Designing a minibinder for a Flavobacterium lipocalin

Let's begin with the surface our binder covers. It belongs to a lipocalin family protein from Flavobacterium, and it spans strands, loops and helical segments, mixing hydrophobic side chains with charged ones.

Here is the target: MRKITCLILVLFSIISCSSESSSTKNNSIIGKWNWVESSGGIDGRTETPKSTGKTIQLEISNSKIKKYVDEALVSETAYTIQTGTSIFGGEKKLIVYENDWKQSFSRADNQLFLNDECYDCFQNKYVKE

And here is our starting minibinder, 69 residues long: QVEEELAKVLKELIKLRRKIKKEIEEAARQNPGLDFDEYQEYEYQIHQKYPKELRYLYRRIRRLRRLLQ

The predicted pose of the binder on its target:
């Protein structure tokens, strides 16, 4: 009897872990982070806990980011980390959210910077709890 | 010619940014008492209506500026 051709593309890509398991740095984004400042927006403004009367915390696990505003959970979103081209130029490590939203990130000491991959949007600064 | 084209593109960007700002301000007027994070959310949503236009204009400006340096 007849068979049906089925084209199955099996891609074995050896993905290097982003960390490469080397101790290059413990600059992972995992942890609890207190919001310090956001700057940007169409009007180029700066907002802080003092100026807004709000607190924001991020709890970043291996696969999810939880956001708390005034200690109430307001969102929980899955994410991955990918290296890619930033809309602002250059190759950067990007947090890619489940809804395809993206932020570049960097660490300095106890600080975490999350910068929106969006024109006229925000650069966000956090400190480790 | 490059300067002339850059001026045209900058004018279009200013026009688009003013349109976006007006939309954000209208959303805020319809929802008095927004907190900053709710206002920021409206900014994100409204920008998502124009991602191709913003990308095109900013990339074009960058290219034209490189040609003038």
């Amino acid at each position: 009897m007849r068979k049906i051709t089925c084209l199955i593309l099996v891609l074995f890509s050896i993905i290097s872990c982003s960390s490469e398991s080397s101790s290059t740095k413990n600059n992972s984004i995992i942890g609890k982070w207190n919001w310090v400042e956001s700057s940007g927006g169409i009007d180029g403004r700066t907002e802080t806990p003092k100026s807004t009367g709000k607190t924001i915390q991020l709890e970043i696990s291996n696969s999810k980011i939880k956001k708390y505003v005034d200690e109430a959970l307001v969102s929980e979103t899955a994410y991955t980390i990918q290296t890619g081209t930033s809309i602002f130029g250059g190759e950067k490590k990007l947090i890619v959210y489940e809804n395809d939203w993206k932020q570049s990130f960097s660490r300095a000491d106890n600080q975490l910077f999350l910068n929106d991959e969006c024109y006229d949007c925000f650069q966000n600064k956090y400190v480790k709890e | 010619q490059v300067e002339e084209e850059l001026a045209k593109v900058l004018k279009e960007l200013i026009k688009l940014r003013r349109k976006i700002k007006k939309e954000i301000e209208e959303a805020a007027r319809q929802n008095p008492g927004l907190d900053f994070d709710e206002y920021q959310e409206y900014e994100y949503q409204i920008h998502q209506k124009y991602p191709k236009e913003l990308r095109y204009l900013y990339r074009r400006i960058r290219r034209l500026r490189r040609l003038l340096q």

Every structure and binding outcome here comes from prediction, and none is measured. Each design adds substitutions to the best binder so far, which I'll call the template, and is compared with it.

First comes R17->I/F36->N/R62->K, a variant predicted to bind less tightly than the template. Neither binder can be placed reliably on the target, so contacts offer no explanation.

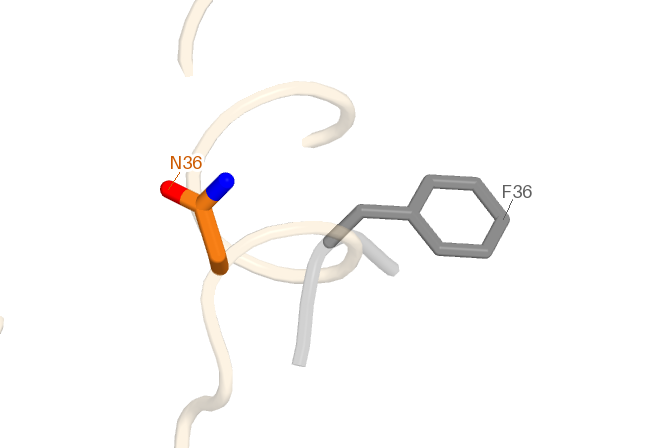
F36->N is overlaid with the old side chain gray and the new orange; target residues, otherwise blue, are too distant to appear. Here and below, any dashes link polar atoms that lie close in one sampled model; some don't hold up in repeat predictions, and the text doesn't count them.

For F36->P/Q40->M, the computed outcome is negative for binding. Both substitutions sit in the second helix, and the placement stays uncertain.

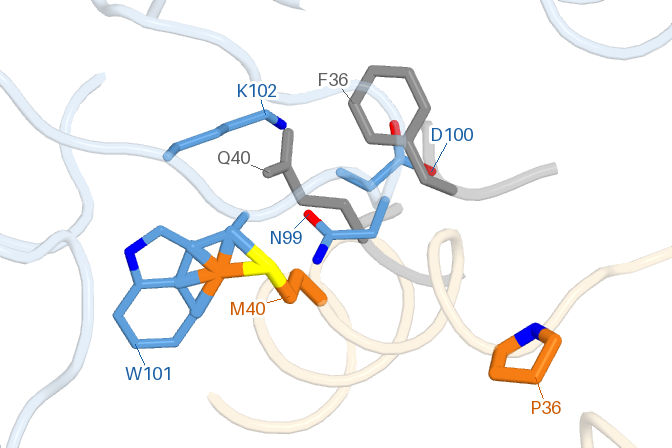
F36->P/Q40->M is overlaid near target N99, D100, W101 and K102.

With E43->W/L54->F/Y58->A, the modelled association seems to deteriorate. The second helix gains two aromatic side chains and loses one, without finding a clear site.

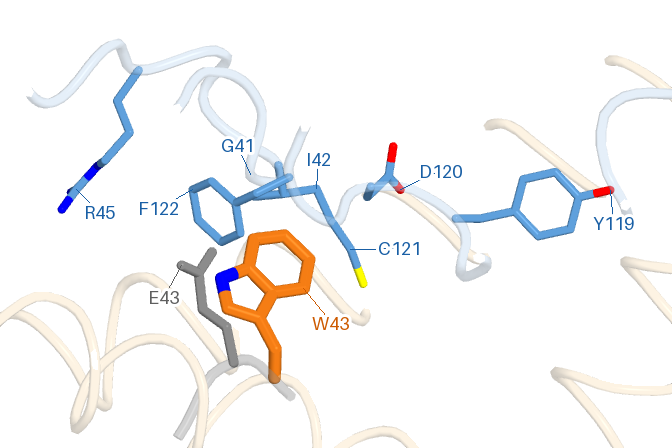
E43->W appears with target I42, R45, Y119 and F122.

If we make R17->I alone, the template is expected to remain the better binder. This removes a positive charge from the first helix, but we have no trustworthy contacts to interpret.

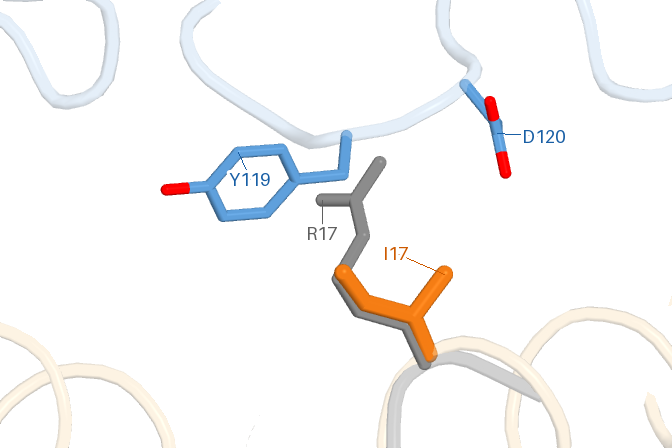
R17->I is overlaid near target Y119 and D120.

The R17->V/Y58->R/R62->K variant is predicted to bind less tightly. Its position is also unresolved, and the starting sequence remains our template.

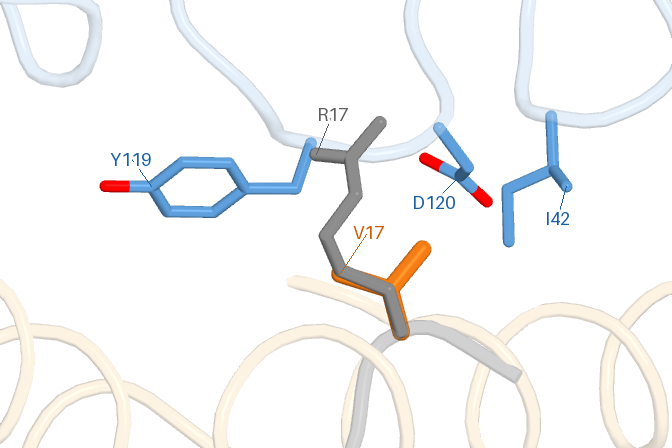
R17->V is overlaid near target I42, Y119 and D120.

For D37->Y, the computed outcome is strongly positive for binding. The binder now has a definite placement, with Y37, early in the second helix, against V69 on a target strand. An aromatic ring plausibly suits that hydrophobic spot better than a carboxylate, which is costly to bury. This design becomes the template.

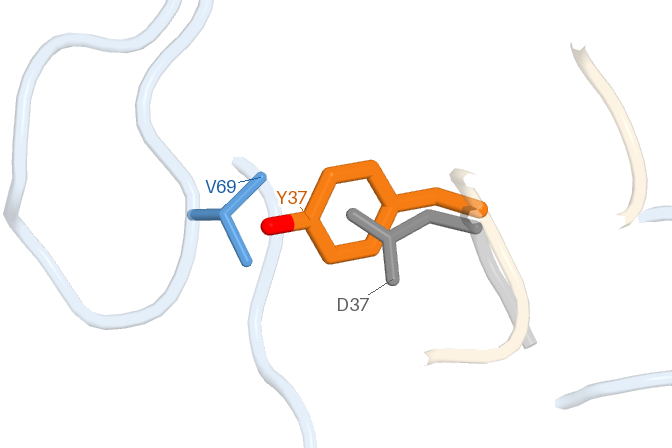
D37->Y appears with target V69.

With E43->Q/Y44->V/R62->W, the modelled association seems to weaken. Binder position 43 trades a salt bridge with target R45 for a hydrogen bond to the target's I42 backbone. Valine at 44 still reaches target W101 and C118, while tryptophan at 62 finds no lasting partner. The lost charge pair may matter, but it isn't tested alone.

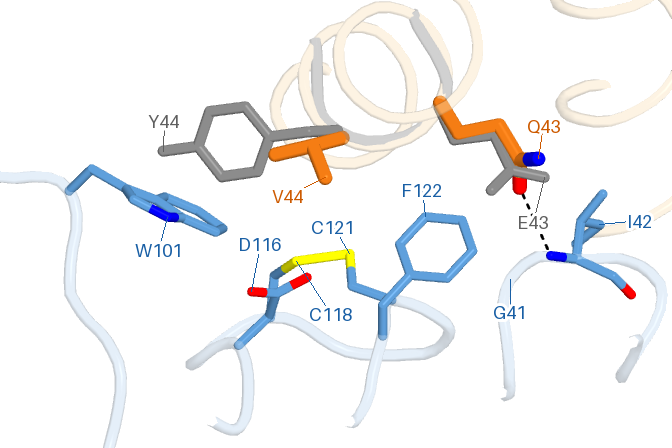
E43->Q/Y44->V is overlaid near target I42, W101, C118 and F122.

If we make F36->P/H47->M/R55->Q, the template is predicted to be outperformed by a wide margin. Phenylalanine at 36 lies across target W35, E47, T52, K54 and I56, whereas proline keeps only T52. Methionine at 47 stays against target I42 and D120 but gives up histidine's hydrogen bond to the Y119 backbone. Position 55 still meets target Y119.

Why would less contact help? Proline often suits the start of a helix, and the binder may settle better: its I20 now reaches target I42, and its Y44 hydrogen-bonds to target D116. We can't divide the credit, and all three substitutions carry forward.

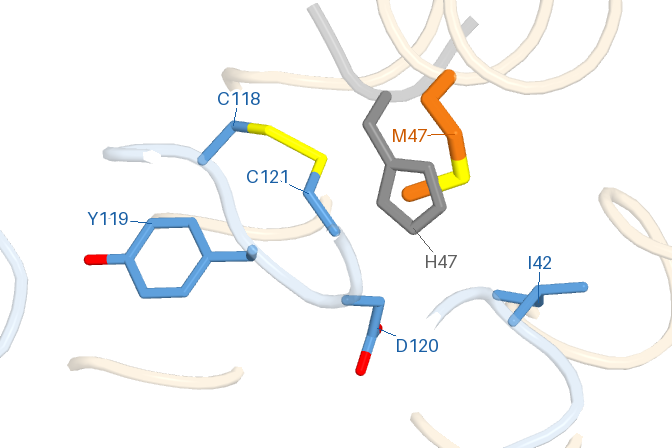
H47->M appears with target I42, C118, Y119 and D120.

The I20->F/I24->H/Q48->Y variant is predicted to bind far less tightly, and its placement becomes unreliable. In the template, both first-helix isoleucines rest against I42 on a target loop. Rigid rings may fit that aliphatic contact poorly, although the tyrosine at 48 could also be responsible.

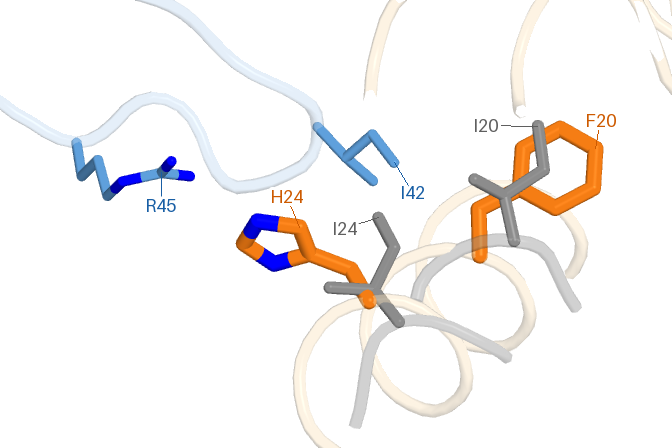
I20->F/I24->H appears with target I42 and R45.

For Q40->M/R59->E, the computed outcome is flat for binding. Methionine keeps glutamine's contact with target F122 and adds E47, while the new glutamate only grazes target Y119. Other contacts come and go, and we keep the template.

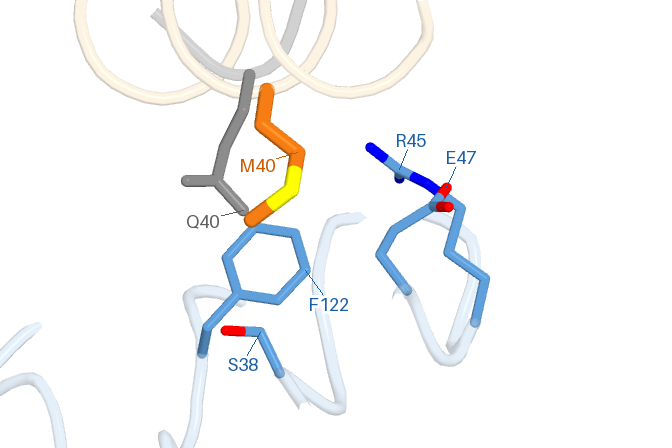
Q40->M appears with target S38, R45, E47 and F122.

With E25->D/Q40->M, the modelled association seems to improve. The binder shifts, and methionine now touches target F12 as well as E47 and F122, a reasonable home for a flexible, nonpolar chain. Binder position 25 has no stable contact before or after. Since methionine brings no gain in the previous design, I can't credit it alone. Both substitutions join the template.

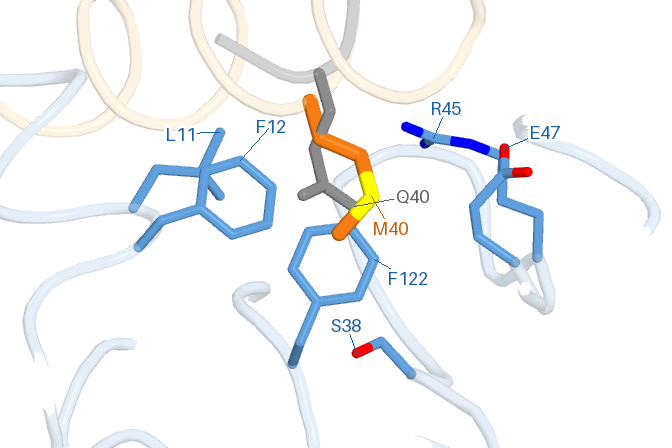
Q40->M appears with target L11, F12, E47 and F122.

If we make Q48->H, the template is expected to be matched. Histidine rests against target W101 and C118, which glutamine only brushes, but binder Y44 loses its hydrogen bond to target D116 and its contact with F122. Gains and losses may cancel, and the template stays.

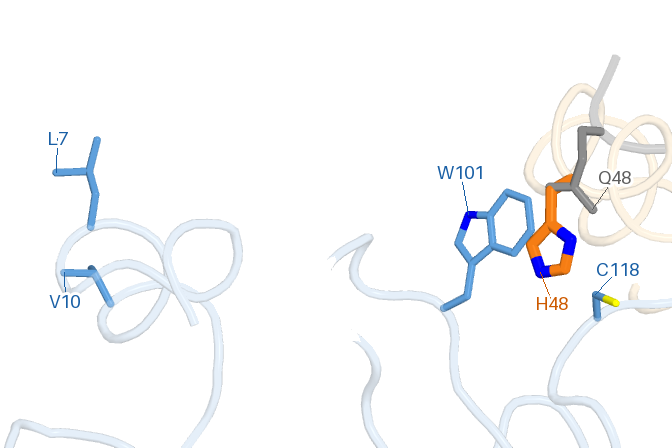
Q48->H appears with target L7, V10, W101 and C118.

The I20->V/Q48->H/R62->I variant is predicted to bind much less tightly. Histidine alone is neutral, so suspicion falls on its companions. Yet the shorter valine still reaches target I42, and position 62 loses only a faint touch on target I87 and F88. The contacts don't explain so large a drop.

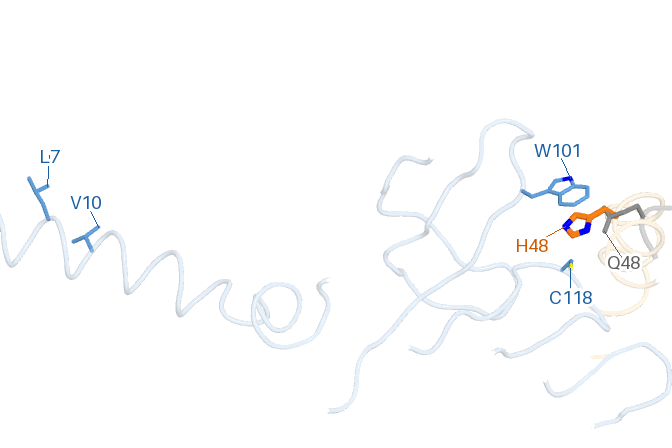
Q48->H is shown beside target L7, V10, W101 and C118.

For Y44->K/Q48->H, the computed outcome is negative for binding. Tyrosine at 44 lies against target W101 and F122 and hydrogen-bonds to D116. Lysine keeps those neighbors and even forms a salt bridge with D116. Given the neutral result for histidine alone, the inference is that a charge pair can't replace the ring in these aromatic surroundings.

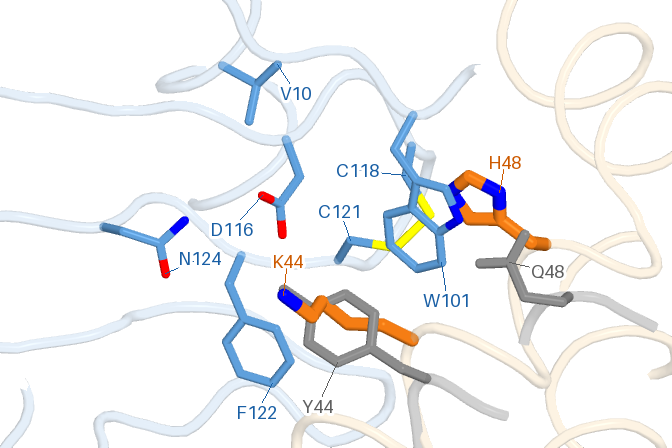
Y44->K/Q48->H appears with target W101, D116, C118 and F122.

With Y44->K/Q48->H/P51->K, the modelled association seems to deteriorate. This time lysine at 44 touches target C121 and F122 but misses W101 and D116, and position 51 has no steady partner either way. Losing the tyrosine is again a likely cost.

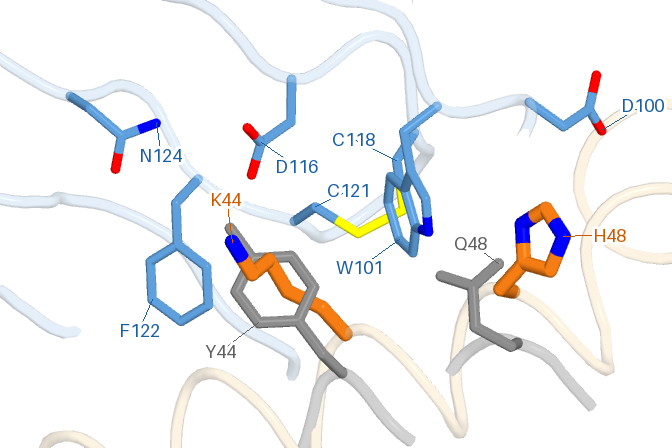
Y44->K/Q48->H appears with target W101, D116, C121 and F122.

If we make Y39->K/Y44->K/Q45->A, the template is predicted to stay the better binder. Lysine at 44 pairs with target D116, but binder position 39 loses its ring's contact with target R45. Binder position 45 has no lasting contact in either form, so either missing tyrosine could account for the result.

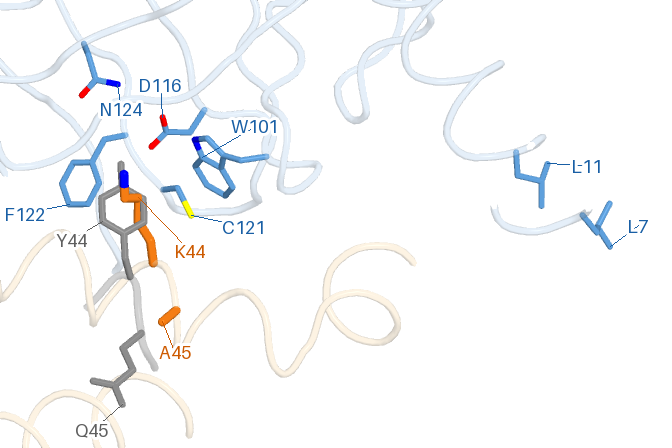
Y44->K/Q45->A appears with target L7, W101, D116 and F122.

The P36->S/Y37->E/Y44->V variant is predicted to bind far less tightly, and no longer has a dependable placement. The template's Y37 nestles among target F12, T52, K54, I56 and V69. Putting an acid back there probably undoes that packing, though the proline and the tyrosine at 44 disappear too.

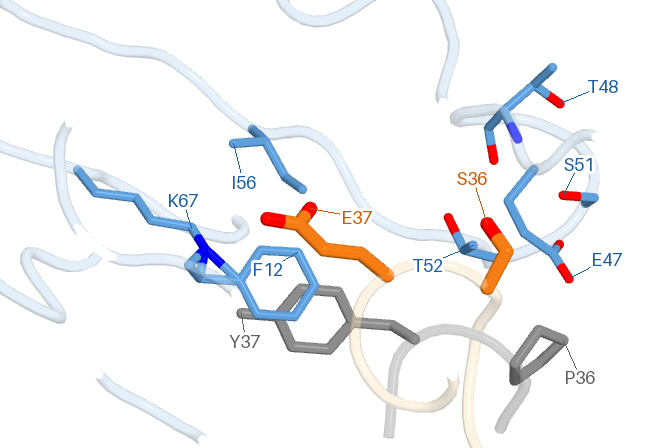
P36->S/Y37->E is laid onto the template's pose near target F12, T52, I56 and K67.

For E41->D, the computed outcome is flat for binding. Glutamate touches target I8 and F12, and the shorter aspartate lets go of both, suggesting those contacts contribute little. The template is unchanged.

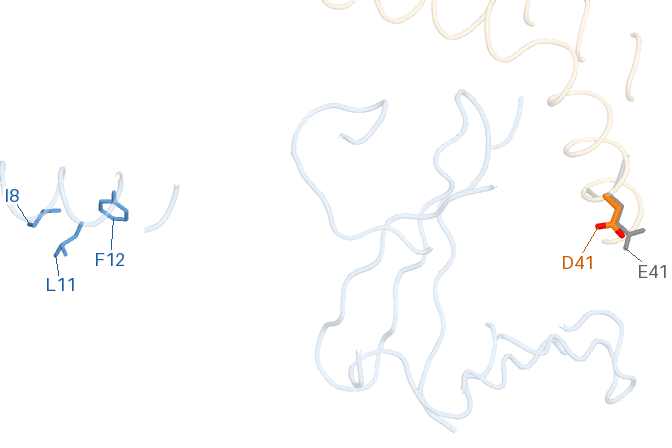
E41->D appears with target I8, L11 and F12.

Our best design overall therefore carries E25->D/F36->P/D37->Y/Q40->M/H47->M/R55->Q. It has a confidently modelled interface and is predicted to bind far better than the start.

Here is its sequence: QVEEELAKVLKELIKLRRKIKKEIDEAARQNPGLDPYEYMEYEYQIMQKYPKELQYLYRRIRRLRRLLQ

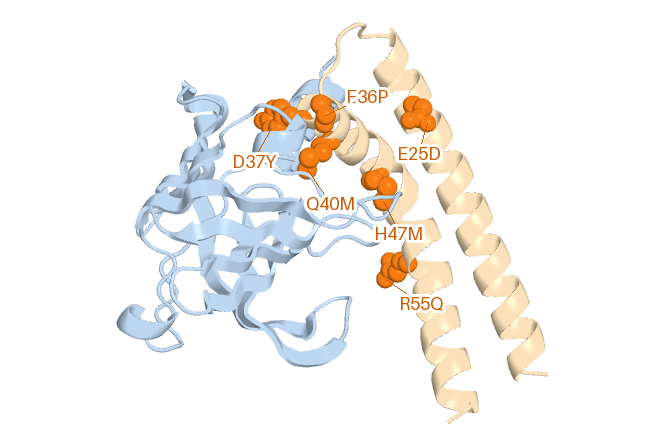
The whole complex shows the target in pale blue, the binder in pale orange and the substituted side chains as orange spheres.

So what does this target want? Above all, the predictions favor tyrosine at binder position 37, against the patch around target F12, I56 and V69. They also favor tyrosine at 44, against target W101 and F122. Proline at 36, methionines at 40 and 47, glutamine at 55 and aspartate at 25 are supported only in combinations.

Around that core, the modelled binder holds target I42 with isoleucines at 20 and 24, and covers target Y119 with positions 54, 55 and 58. Salt bridges join binder R17, K21, D35 and E43 to target D120, D43, K54 and R45, respectively.

The predictions argue against an acid at 37 or lysine at 44 and, less certainly, against reshaping the isoleucines at 20 and 24 or removing the charge at 43. Positions 41 and 48 tolerate the modest single substitutions tried there, a reminder that gaining or losing a contact need not change predicted binding.